# Side-chain changes at a nanobody interface with HigA

The target was the addiction module antidote protein HigA from Capnocytophaga: MARKKLTPFIATTPGEVLKDELIERGLTVTELSSFMGIAPSYIDDIINAKNSIDASIALSLEKALEIPAIFWLNLQSQYDLDSRNIKQKQSIEERDLVLCE

The starting nanobody, numbered sequentially along its chain, was: EVQLVESGGGLVQAGESLRLSCAASGSIGKIYVAGWYRQPPGKQREGVAAILSRGKANYAESVKGRFAISKANAKNTVYLQMNSLRPEDTAVYYCKVNAGADMYWGQGTQVTVSS

The two are predicted to dock like this:
């Protein structure tokens, strides 16, 4: 029997954009976090999509990278919408898949 | 006034290919991410593919292996190669670009795949 296909949508995260920007500038996570006055692990969590970019972080990124805060907030907003849609689809599809823990 | 102009849509039969293009009509600044969304008839707009400034591409699972996103930085143009098209790929395809301080959407191009 053919496997039932799950079709999760992979959204582009703000962290992926941030990582590329740091690489292109030759800037490390440690240097960025020091400038922003936050722990490097917080920046790592944003890059790995474990933390969201809120208004405070977006303003700090604007100061550090000269990329407007609204740019970061728009990316985060789109990611949040895409992620919510993926979770809703997974919840519905679990009824059709026998999941045992 | 900057506009994104999509082209390459049309009517094709299942199994055929199309290539979509998306070009900016003026200067939009540095492009941080560009991609394609689609809206099937009667459904919400959904992401299809995206390409980041350093060339990493992300795809919806339903199109992996059939679609390929690319860009020509010198032309500020993003492409979507759509192979092995299926009727369920029928949708209006929108280009989206995050550049400078702004987010840009194209007006959409219709792709219709008949069985």
């Amino acid at each position: 029997m053919a496997r039932k296909k799950l079709t999760p949508f992979i959204a582009t995260t703000p962290g992926e954009v941030l990582k590329d920007e740091l690489i292109e500038r030759g800037l490390t996570v440690t240097e960025l976090s020091s400038f922003m006055g936050i722990a490097p692990s917080y920046i790592d969590d944003i890059i790995n999509a474990k933390n969201s970019i809120d208004a405070s972080i977006a303003l700090s990124l604007e100061k550090a990278l000269e990329i407007p805060a609204i740019f970061w907030l728009n990316l985060q907003s789109q990611y949040d919408l895409d992620s919510r849609n993926i979770k809703q689809k997974q919840s519905i599809e679990e009824r059709d898949l026998v999941l045992c823990e | 006034e900057v506009q994104l102009v999509e082209s390459g849509g049309g009517l094709v039969q299942a199994g055929e290919s199309l290539r979509l293009s998306c070009a900016a009509s003026g200067s939009i600044g540095k492009i941080y991410v560009a991609g394609w969304y689609r809206q099937p008839p009667g459904k919400q707009r959904e992401g299809v593919a995206a390409i980041l400034s350093r060339g990493k591409a992300n795809y919806a699972e339903s199109v992996k292996g059939r679609f390929a996103i690319s860009k020509a930085n010198a032309k500020n143009t993003v492409y979507l190669q759509m192979n092995s098209l299926r009727p369920e790929d029928t949708a209006v395809y929108y280009c989206k670009v995050n550049a400078g301080a702004d987010m840009y959407w194209g007006q959409g191009t219709q792709v219709t795949v008949s069985s």

All structures and outcomes here are computational predictions, and none was measured in an assay.

## The three CDR loops

The first round made the change Y32I in CDR1, where Tyr32 lay against target Glu21, Ile67 and Phe71. Checked in silico, it looked like a downgrade. Isoleucine reached only Phe71, suggesting that the larger ring was needed to span this patch.

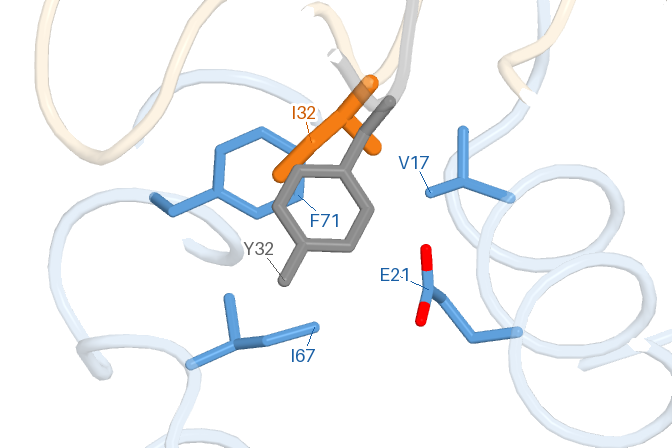
Y32I near target Glu21, Ile67 and Phe71, with the old side chain gray, the new one orange and target residues blue. Here and below, any dashes link polar atoms that lie close in one sampled model; a bond that most other predictions lack is treated as absent in the text.

V33I + Y59R altered Val33, which touched target Thr12 and Val17, and Tyr59, which grazed target Ile10. Against the running best, the pair was predicted to leave binding about the same, and it was not kept. Ile33 retained valine's contacts and Arg59 stayed peripheral, so neither appeared to add much.

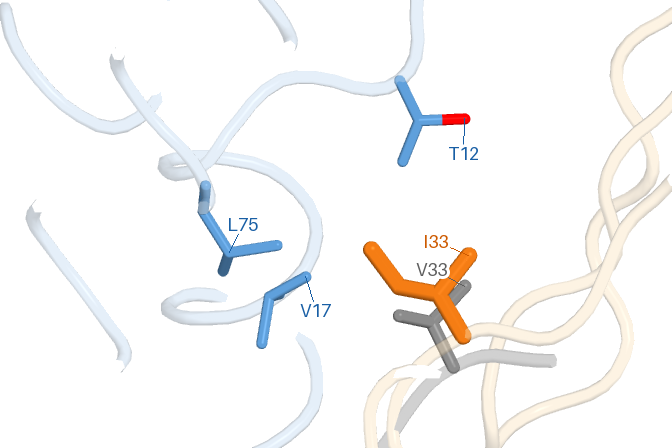
V33I beside target Thr12, Val17 and Leu75.

A57T + N98F replaced Ala57, which had no stable contact, and CDR3 Asn98, which met target Phe71. Predicted binding showed a gain, and this variant became the running best. Phe98 extended across target Phe71, Asn74, Leu75 and Gln78, whereas Thr57 remained uninvolved. The ring plausibly covered this helical surface better, although the round did not separate the two changes.

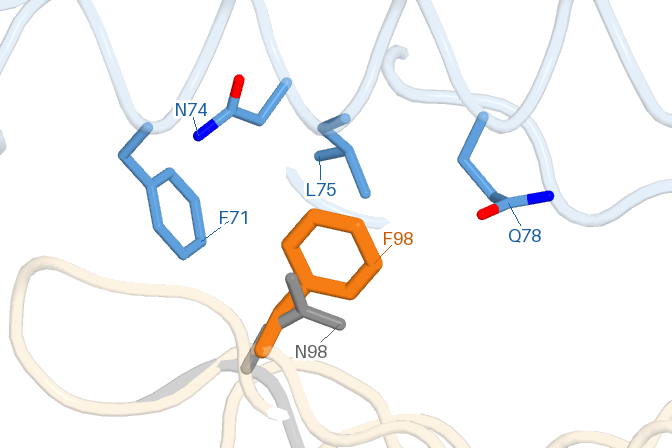
N98F among target Phe71, Asn74, Leu75 and Gln78.

R54H changed a CDR2 arginine that lay along target Asp20, Ile23 and Glu24 and formed a salt bridge with Asp20. In silico, this appeared to be a step down. His54 hydrogen-bonded to Asp20 and still met Glu24, but lost Ile23 and the salt bridge, probably because it was shorter and largely uncharged.

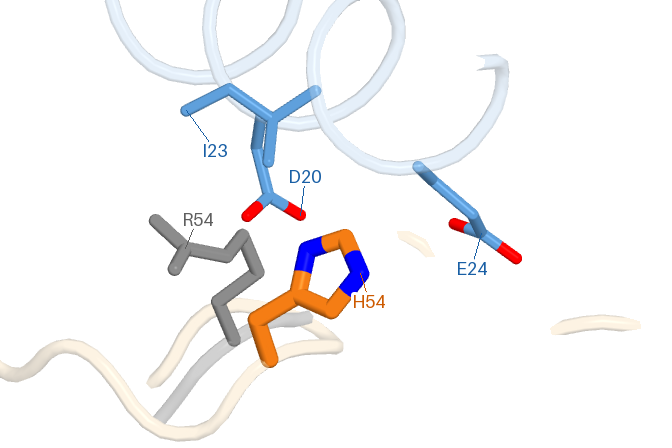
R54H beside target Asp20, Ile23 and Glu24.

Y32N + A50V replaced Tyr32, then touching target Val17, Glu21, Ile67 and Phe71, and Ala50, which brushed target Thr12. The pair was predicted to make a far poorer binder than the running best. No reliable arrangement of the complex emerged, so contacts could not explain the result. Loss of the ring would agree with Y32I, but Val50 may also have contributed.

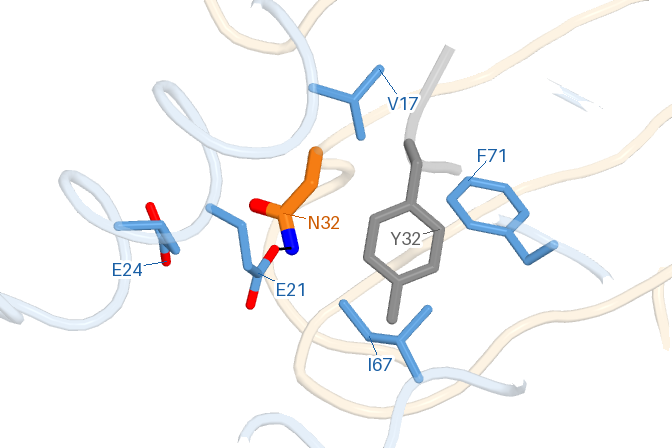
Y32N with target Val17, Glu21, Ile67 and Phe71.

## CDR2 and the target's acidic helix

L52K put a charge in place of Leu52, which rested against target Thr12 and Glu16. The computed result was a loss of binding relative to the running best. Lys52 kept Thr12 and formed a salt bridge with Glu16, but binder Val33, Ser53 and Arg54 each lost contacts. The new ion pair apparently did not repay that disturbance.

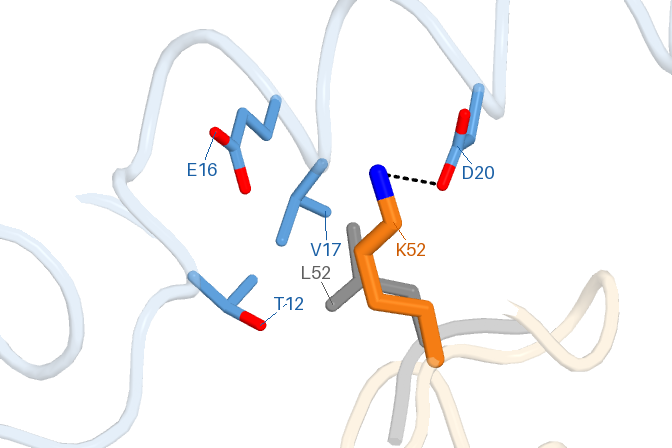
L52K near target Thr12, Glu16, Val17 and Asp20.

S53R replaced a serine hydrogen-bonded to target Glu24. In silico it looked like a wash, and it was set aside. Arg53 formed salt bridges with target Glu21 and Glu24 while binder Lys30 lost its own to the same residues, suggesting that one cation had simply displaced another.

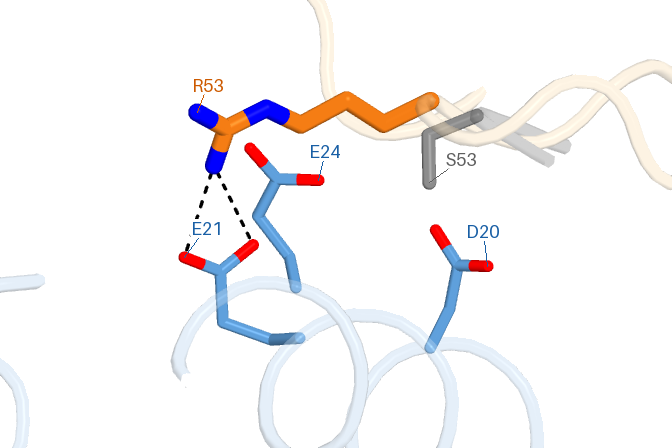
S53R beside target Asp20, Glu21 and Glu24.

R54Y + K96R altered Arg54, lying along target Asp20, Ile23 and Glu24, and Lys96, hydrogen-bonded to target Gln78. Against the running best, the prediction was a poorer binder. Tyr54 lost the Glu24 contact and the Asp20 salt bridge, while Arg96 exchanged Gln78 for a salt bridge with target Asp82. Either change could have been responsible.

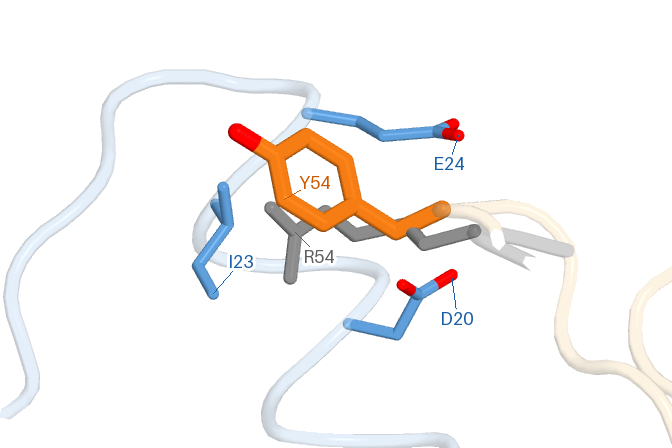
R54Y with target Asp20, Ile23 and Glu24.

V33P + R54Q replaced the same arginine together with Val33, the neighbour of target Thr12 and Val17. Modelled binding showed a large loss, and the nanobody could not be placed with confidence. Proline may have distorted the backbone, and glutamine removed a charge, but their effects could not be separated.

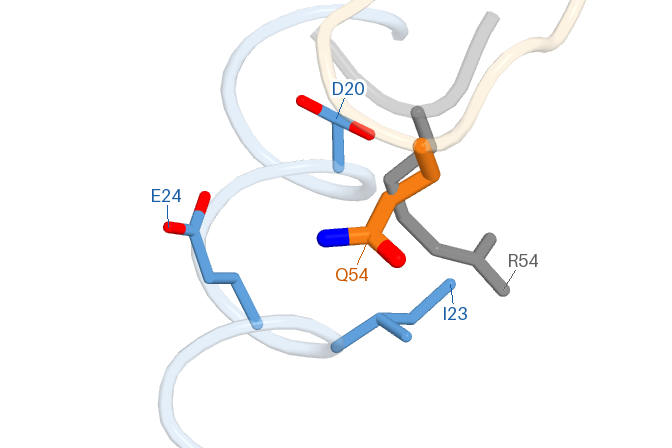
R54Q near target Asp20, Ile23 and Glu24.

## CDR3 and the helix bearing target Phe71

A99N enlarged Ala99, which only skimmed target Phe71. Checked computationally, it looked like a severe downgrade. There was no dependable pose to explain why, although a small residue may have been needed to preserve the shape of CDR3.

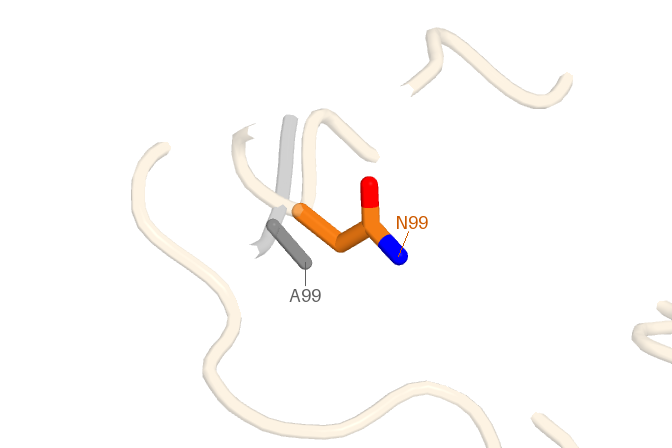
A99N, with no target residue close enough to be drawn.

F98V removed the ring spanning target Phe71, Asn74, Leu75 and Gln78. It was predicted to leave a much poorer binder than the running best. Val98 touched only Phe71, and binder framework contacts with target Asp82 and Lys89 also disappeared. This single change supported the inference that broad coverage by Phe98 mattered.

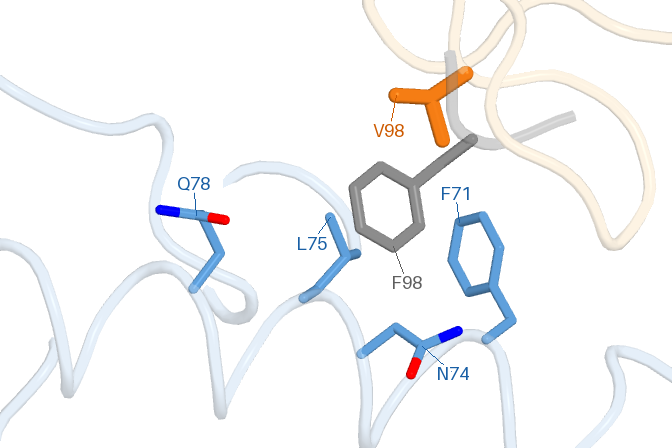
F98V among target Phe71, Asn74, Leu75 and Gln78.

## The surfaces around target Glu16 and Pro68

R54N + K56Y replaced Arg54 and Lys56, which formed salt bridges with target Asp20 and Glu16, respectively. Predicted binding fell below that of the running best. The pose shifted, with Asn54 touching only Asp20 and Tyr56 finding no lasting partner. Removing both positive charges probably weakened attraction to the acidic helix.

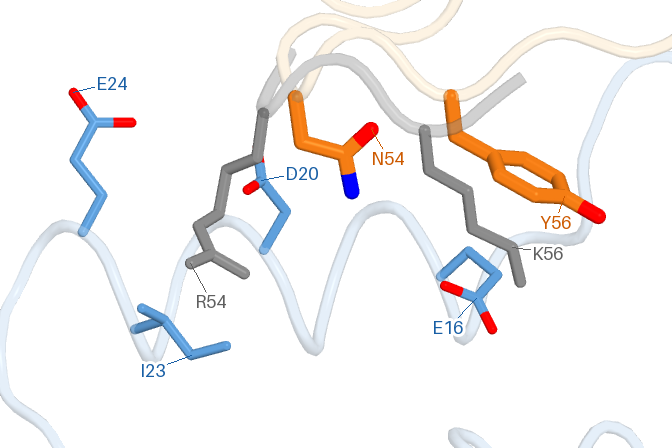
R54N + K56Y near target Glu16, Asp20, Ile23 and Glu24.

L52Y exchanged the leucine against target Thr12 and Glu16 for tyrosine. In silico this looked like a large upgrade, and it became the running best. Tyr52 lay against target Glu16 and Val17 and hydrogen-bonded to the backbone of Ala11 and Thr13. Its rigid ring probably covered the helix while presenting a hydroxyl to exposed backbone groups in the adjoining loop.

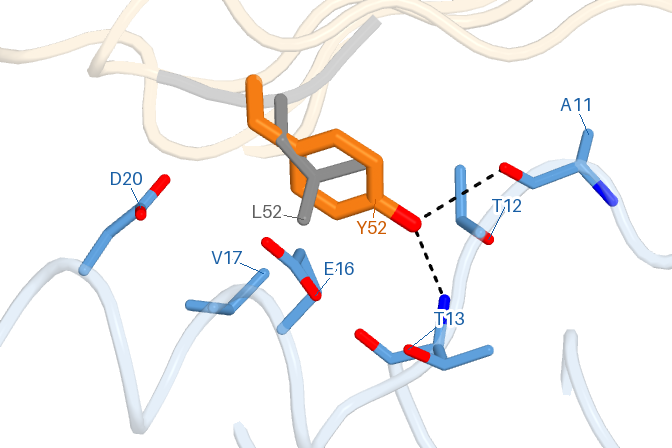
L52Y among target Ala11, Thr13, Glu16 and Val17.

A101Y enlarged a CDR3 alanine touching target Pro68. Against the new running best, binding was predicted to be essentially unchanged, and alanine was retained. Tyr101 additionally reached target Ile67, but binder Asn58 lost its hydrogen bond to the backbone of target Ala11, perhaps offsetting the addition.

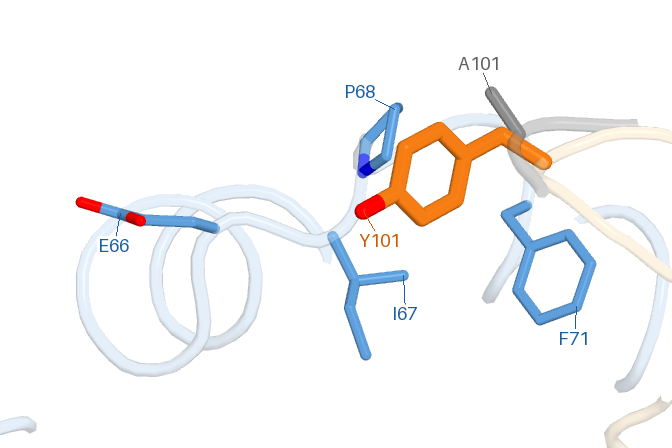
A101Y beside target Ile67, Pro68 and Phe71.

Y52W + A101W replaced Tyr52, bonded to the target backbone at Ala11 and Thr13, and Ala101, next to target Pro68. The computed outcome was a loss of binding. Trp52 made broad contact and kept the Thr13 bond, and Trp101 added target Phe71, but neither Trp52 nor binder Asn58 hydrogen-bonded to Ala11. Extra bulk seemingly could not replace those bonds, though neither change was tested alone.

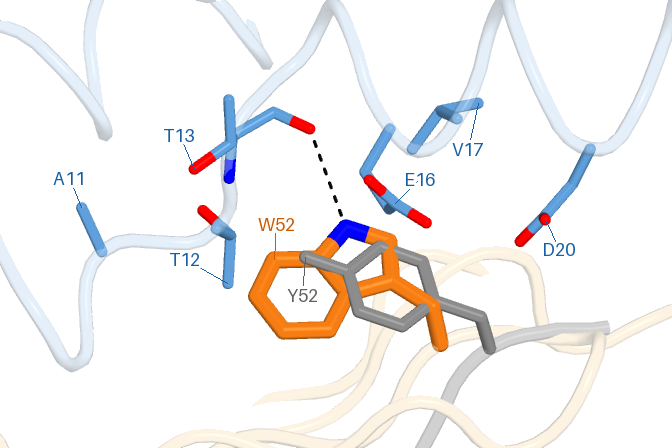
Y52W among target Ala11, Thr12, Thr13, Glu16 and Val17.

Y52R + N58D altered that tyrosine and Asn58, which touched target Phe9 and hydrogen-bonded to the backbone of Ile10 and Ala11. Checked in silico, the pair looked like a major downgrade. Arg52 formed salt bridges with target Glu16 and Asp20, while Asp58 scarcely reached Ile10. Losing the backbone bonds at both positions was a likely cause, possibly compounded by placing aspartate near an acidic surface.

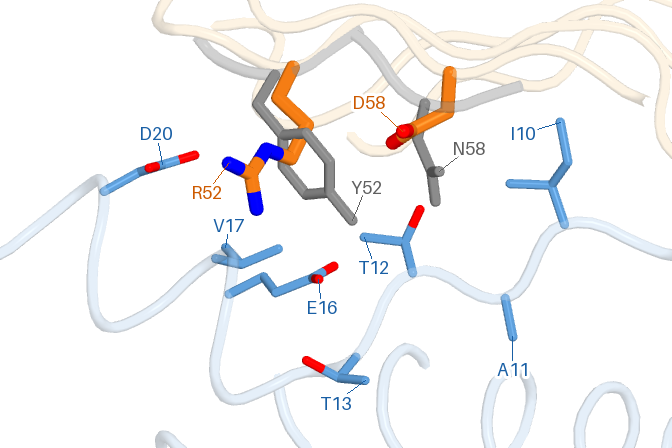
Y52R + N58D near target Ile10, Ala11, Thr13, Glu16 and Asp20.

## The interface as a whole

The best design overall carried L52Y + A57T + N98F and was predicted to bind far better than the starting nanobody, with a confidently modelled interface.

Its sequence was: EVQLVESGGGLVQAGESLRLSCAASGSIGKIYVAGWYRQPPGKQREGVAAIYSRGKTNYAESVKGRFAISKANAKNTVYLQMNSLRPEDTAVYYCKVFAGADMYWGQGTQVTVSS

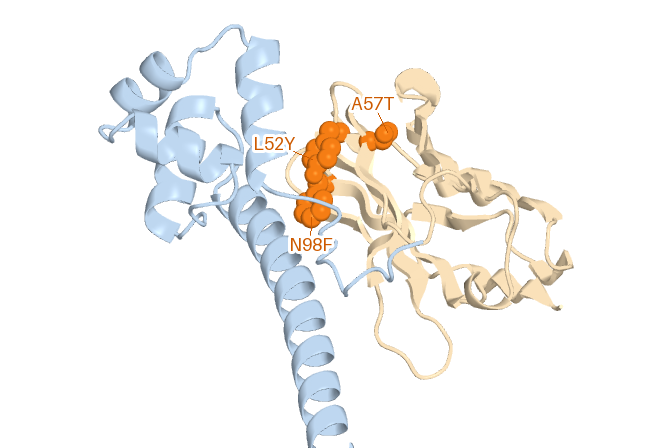
The final complex, with the target pale blue, the binder pale orange and the side chains changed by L52Y + A57T + N98F as orange spheres.

The predictions favored a binder with aromatic side chains at three positions: Tyr52 bonding to the target's loop backbone, Phe98 covering the target helix from Phe71 to Gln78, and Tyr32 spanning target Val17, Glu21, Ile67 and Phe71. Around them, binder Lys30, Arg54 and Lys56 faced the acidic helix and Asn58 added backbone hydrogen bonds, although of these only Arg54 was changed alone. Alanine was preferred to asparagine at binder position 99, and Thr57 was carried along without evidence of its own benefit.

The predictions disfavored shrinking the rings at binder positions 32 and 98, replacing Arg54, and placing a positive charge at position 52. New salt bridges or larger side chains brought no predicted advantage where they came at the cost of established polar contacts.